Designing a minibinder against an archaeal adenylate kinase

Target sequence: MQKPVFAITGSPGTGKTTLSKQFSRERFDCFTVEQIANQLGCIEHQEGDLVITTDLLSDWIYGGDKIAIIEGHLSHHCTVDALILLRCHPDELNLRLSNRDGYDAKKIKNNIEWEMIAGIWSELLERTPHLPILEIDMTNGLNGKASIELFMSQYKGEKTVQESIPLAIDWLED

Starting binder sequence: MKIEVDFDGSPEELFEKAKEILEMVAEIEAAEGDSEDSKRDKYERLFEIFEKLEDYEQMRNAVIVLLMILIRLLVRKLES

The site on the kinase has two main parts. A helical stretch from Glu113 to Glu126 presents nonpolar side chains, including Trp114, Met116 and Ile117, while Ile165, Pro166 and Leu172 lie near the acidic Asp170 and Glu173. The 80-residue binder faces this surface with its second and third helices. All structures and binding effects here are predictions from computer models, not measurements. Each step swaps binder residues in the current lead, the best design so far.

Step 1 is A62V, in helix 3, where alanine just grazes the target's Ser122. This is expected to reduce affinity, and the starting design stays. The variant has no reliable pose, but valine may be too bulky for the space.

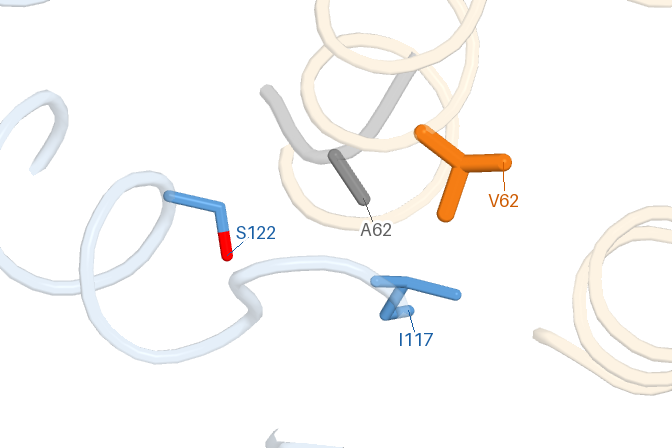
A62V near target Ile117 and Ser122, with the old side chain gray, the new one orange and target residues blue. The close-ups each come from a single predicted structure, whose polar contacts are dashed; a bond that most other predictions lack is treated as absent in the text.

Step 2 tries L46V+I49H in helix 2. Both original residues rest on the target's Ile117, with Leu46 also reaching Leu172 and Ile49 reaching Glu113. Expected affinity falls, and the pair is dropped. The pose is uncertain, though a shorter side chain and a more polar one could both cover Ile117 less well.

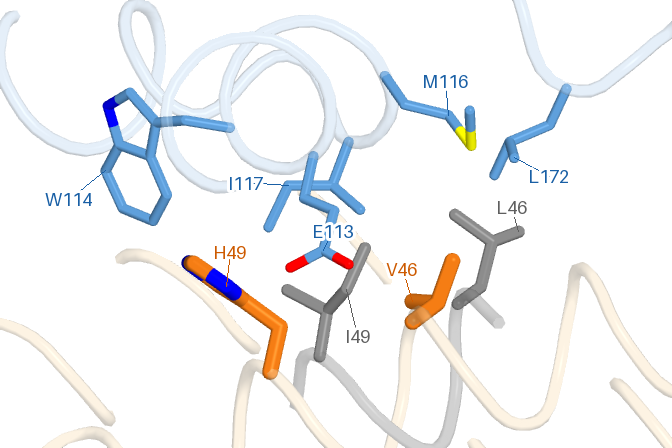
L46V+I49H beside target Glu113, Ile117 and Leu172.

Step 3 makes I64M+I69V. Ile64 brushes the target's Leu125, and Ile69 lies against its Asp170. A large reduction in affinity is expected, so neither is kept. With no dependable pose, the contacts offer no explanation.

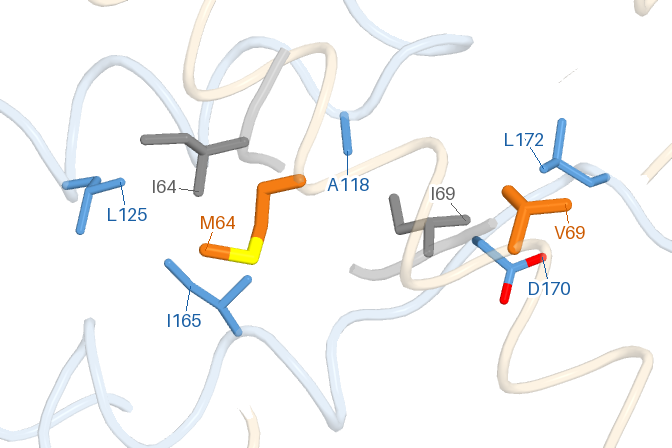
I64M+I69V with target Leu125, Ile165 and Asp170.

In step 4, N61L replaces a helix 3 asparagine that touches the target's Ser122. The swap is expected to enhance affinity and enters the current lead. Leucine keeps that contact and extends to the target's Leu125 and Glu126. It probably helps by burying nonpolar surface, and leucine also suits a helix better than asparagine.

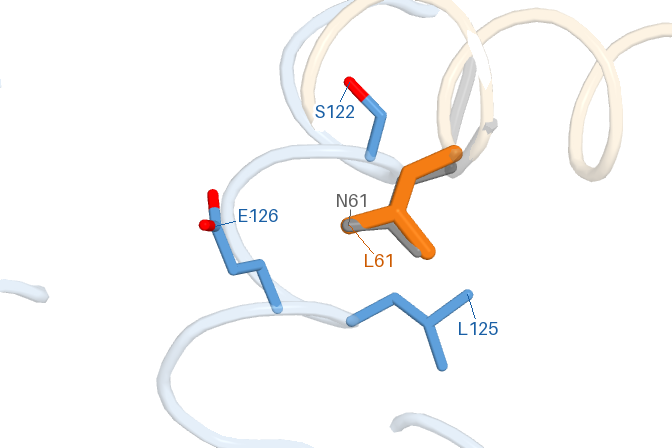
N61L facing target Ser122, Leu125 and Glu126.

Step 5 combines F50I+R72K. Phe50 sits on the target's Ile117, while Arg72 forms a salt bridge with its Asp170 and hydrogen bonds to the backbone of Pro166 and Ala168. Expected affinity rises, and both swaps are carried forward. Ile50 still meets Ile117, but Lys72 only leans on Pro166. The binder's Tyr43 now hydrogen bonds to Asp170 and touches Leu172, so a resettled interface may outweigh the lost arginine bonds.

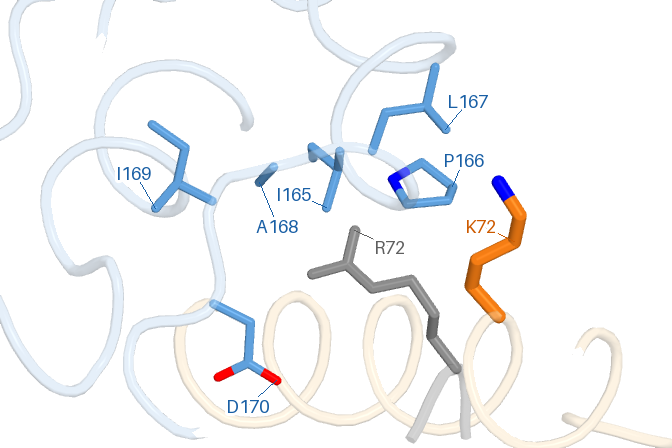
R72K with target Pro166, Ala168 and Asp170.

Step 6, Y43H, changes that tyrosine beside the target's Asp170 and Leu172. Affinity is expected to stay about the same, and tyrosine remains. Histidine keeps the hydrogen bond and both packing contacts, suggesting that either polar ring can serve.

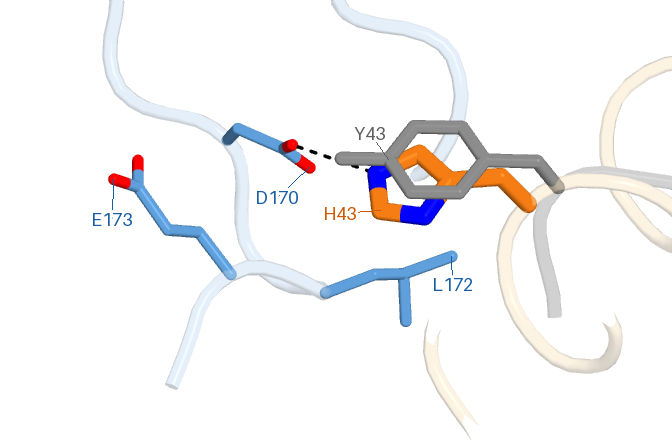
Y43H next to target Asp170 and Leu172.

Step 7 brings K42I+L46V+I69R. On the target, Lys42 touches Leu172 and pairs with Asp174, Leu46 spans Met116, Ile117 and Leu172, and Ile69 meets Asp170. The set is expected to reduce affinity and is discarded. Ile42 loses the salt bridge, and Val46 reaches only Ile117. Arg69 pairs with Asp170 but approaches the target's like-charged Arg87, while the binder's Tyr43 loses its hydrogen bond. Any of these could offset the new ion pair.

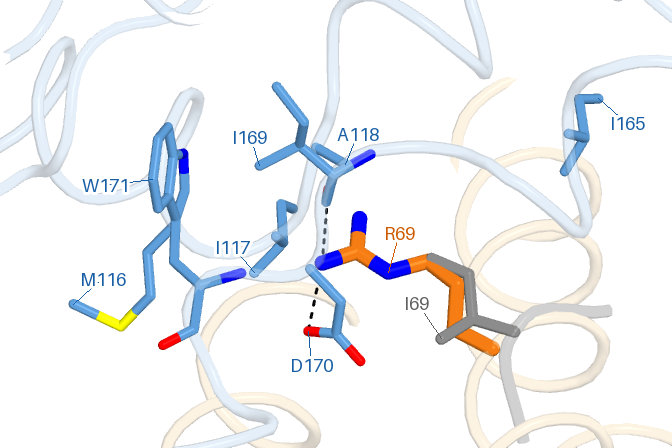
I69R among target Ile169, Asp170 and Trp171.

Step 8 is R45Y+K52R, at two helix 2 positions without a steady target contact in the current lead. Enhanced affinity is expected, and the pair is adopted. Both new residues engage the target's Glu113, Tyr45 by a hydrogen bond and Arg52 by a salt bridge, and the tyrosine also lies on Met116. Together they plausibly secure this acidic end of the site.

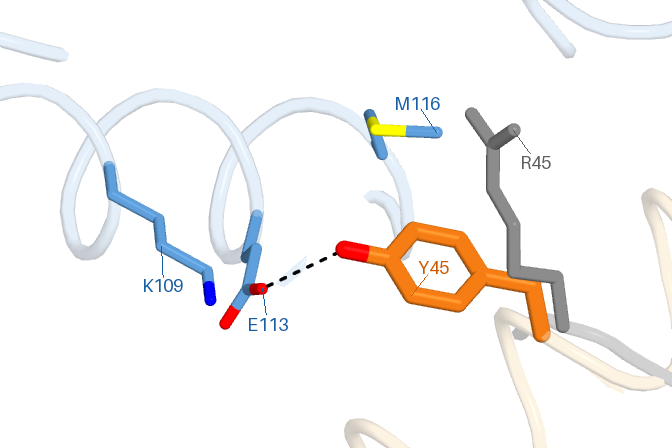
R45Y with target Lys109, Glu113 and Met116.

Step 9 applies K39L+L46Q+I50V. Lys39 pairs with the target's Asp174, Leu46 covers its Met116, Ile117 and Leu172, and Ile50 adds to the cover on Ile117. Expected affinity drops sharply, so the current lead stands. The binder adopts another pose, with Leu39 on the target's Glu113 and Ile117 and Gln46 bonding to the backbone of Ile117 and Ala118. Weakened hydrophobic packing may have loosened the original arrangement.

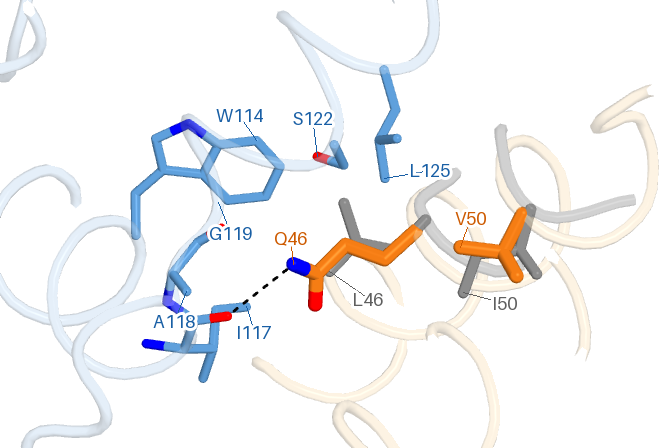
L46Q+I50V with target Trp114, Ile117, Ala118 and Leu125.

In step 10, K42F+E57Q alters a lysine lying on the target's Leu172 and a glutamate skimming its Glu126. This is expected to reduce affinity greatly and is set aside. The new residues make similar contacts, but the binder's Leu46 leaves Leu172 and its Tyr43 leaves Asp170. The phenyl ring may displace these neighbors, although neither swap is tested alone.

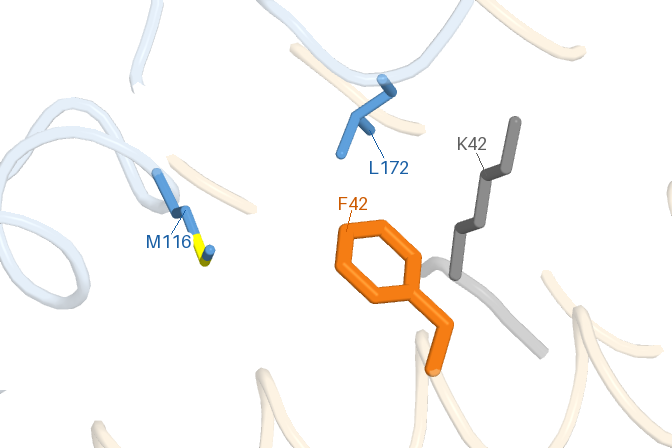
K42F near target Met116 and Leu172.

Step 11 pairs A62L+K72L. Ala62 lightly touches the target's Ser122, as Lys72 does its Pro166 and Leu167. A steep loss of affinity is expected, and neither swap survives. Leu72 packs more fully, and Leu62 meets the target's Trp114, Ile117 and Ser122. However, the binder's Ile50 comes off Ile117 and its Leu53 off Trp114, as if the added bulk wedges the surfaces apart.

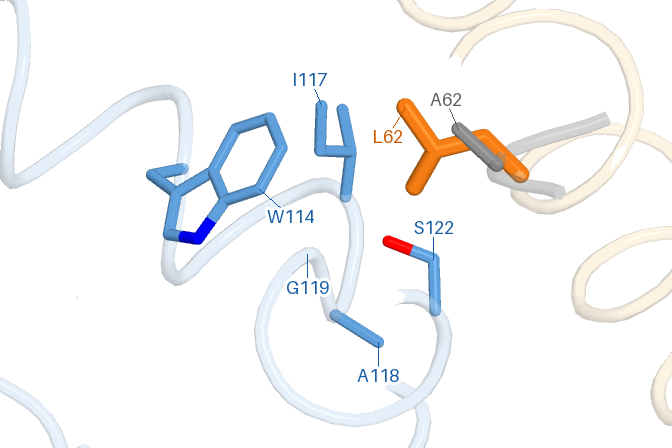
A62L with target Trp114, Ile117 and Ser122.

Step 12, K39S+A62K, replaces the lysine paired with the target's Asp174 and the alanine beside its Ser122. Expected affinity is far lower, and the variant is rejected. No trustworthy pose emerges, though a long, charged residue at 62 could fit poorly.

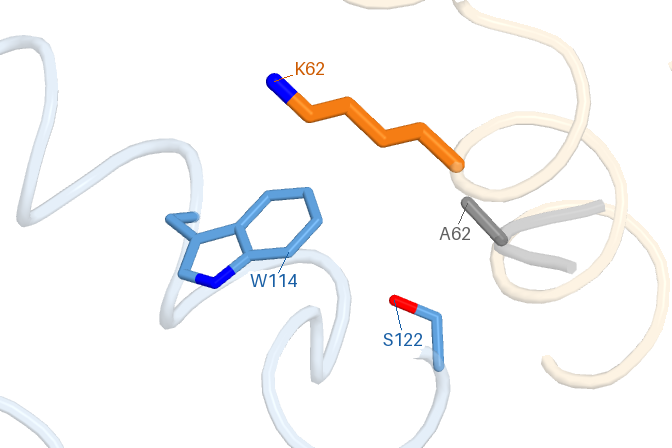
A62K near target Trp114 and Ser122.

Step 13 introduces K39L+I64L+M68Q. On the target, Lys39 pairs with Asp174, Ile64 grazes Leu125 and Met68 rests on Ile165. The trio is expected to enhance affinity and becomes part of the current lead. Leu39 has no steady contact, Gln68 stays on Ile165, and Leu64 packs properly against Leu125. That closer fit may help, but the three contributions cannot be separated.

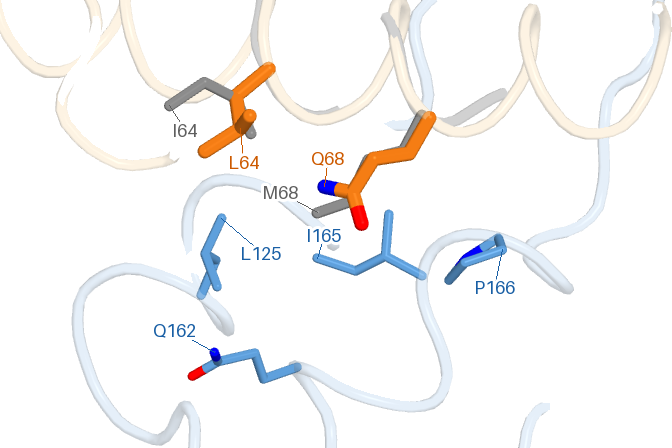
I64L+M68Q with target Leu125, Gln162 and Ile165.

Step 14 makes F15L+L22F in helix 1, where neither residue steadily contacts the target. A much reduced affinity is expected, so both are reversed. The new residues also stay off the interface. The binder's Lys72 gains backbone hydrogen bonds, while its Leu64 loses the target's Leu125. Altered packing within the binder may shift the contacting helices.

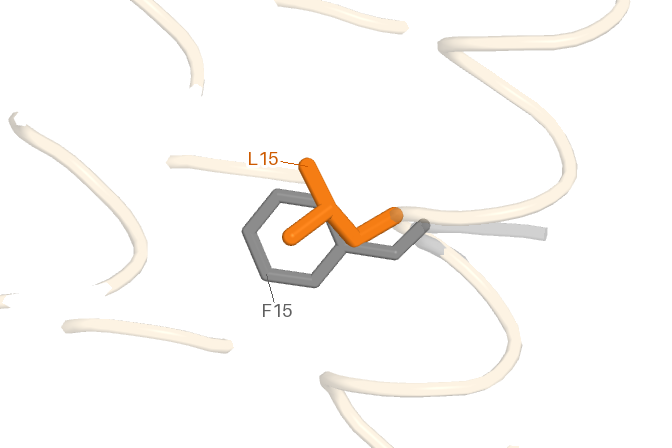
F15L, with no target residue close enough to draw.

Step 15 tries E29D+A62V. Glu29 has no steady target contact, and Ala62 grazes the target's Ser122. The pair is expected to reduce affinity and is not retained. Asp29 stays off the target, while Val62 reaches its Trp114, Ile117 and Ser122, and the binder's Tyr43 stops packing on Asp170. As in step 1, crowding is a plausible cause.

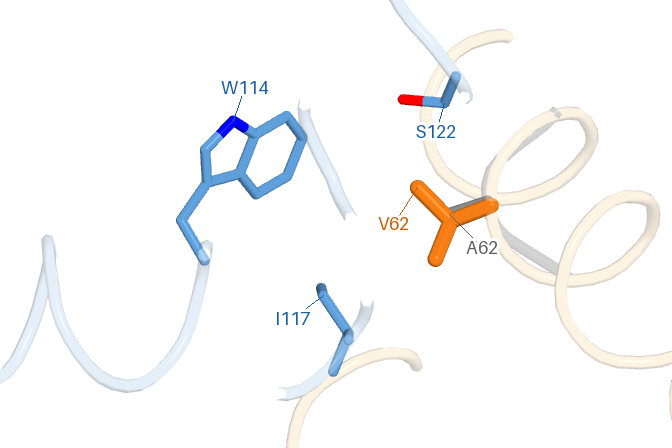
A62V with target Trp114, Ile117 and Ser122.

Step 16 is L53I+L66M. Leu53, in a loop, touches the target's Trp114, and Leu66 has no steady partner there. Expected affinity is essentially unchanged, leaving the current lead in place. Ile53 keeps Trp114 and Met66 reaches the target's Ile117, so these conservative swaps seem tolerated together.

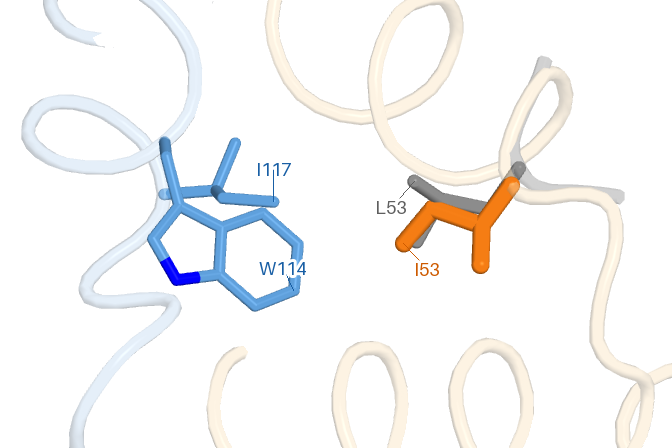
L53I beside target Trp114 and Ile117.

The best design carries K39L+R45Y+F50I+K52R+N61L+I64L+M68Q+R72K. It has a confidently modelled interface and is expected to bind much more tightly than the starting design.

Final binder sequence: MKIEVDFDGSPEELFEKAKEILEMVAEIEAAEGDSEDSLRDKYEYLFEIIERLEDYEQMRLAVLVLLQILIKLLVRKLES

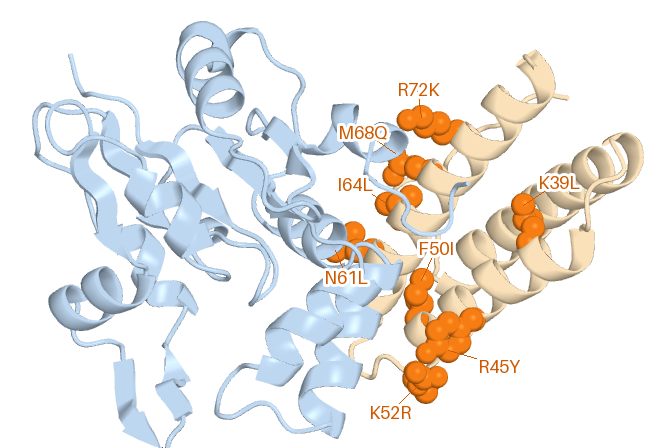
The final complex, with the target pale blue, the binder pale orange and side chains that differ from the start as orange spheres.

For this target, the predictions favor a hydrophobic center with polar partners around it. The binder's Leu46, Ile49 and Ile50 cover the target's Ile117, and its Leu61, Leu64 and Val65 cover the patch around Trp121, Ser122 and Leu125. Leucine at 61 is the one gain traced to a single swap. The target's acidic residues suit hydrogen bond donors and positive charges: binder Tyr45 and Arg52 for Glu113, tyrosine or histidine at 43 for Asp170, and Arg76 for Glu173.

The predictions also favor keeping binder position 62 small, since every variant with a larger residue there fares worse. Shortening Leu46 or making it polar, replacing Lys42 or Ile69, and exchanging the hydrophobic residues at 15 and 22 all look risky, although these changes are only seen in combinations. An added contact appears most useful when its neighbors keep theirs.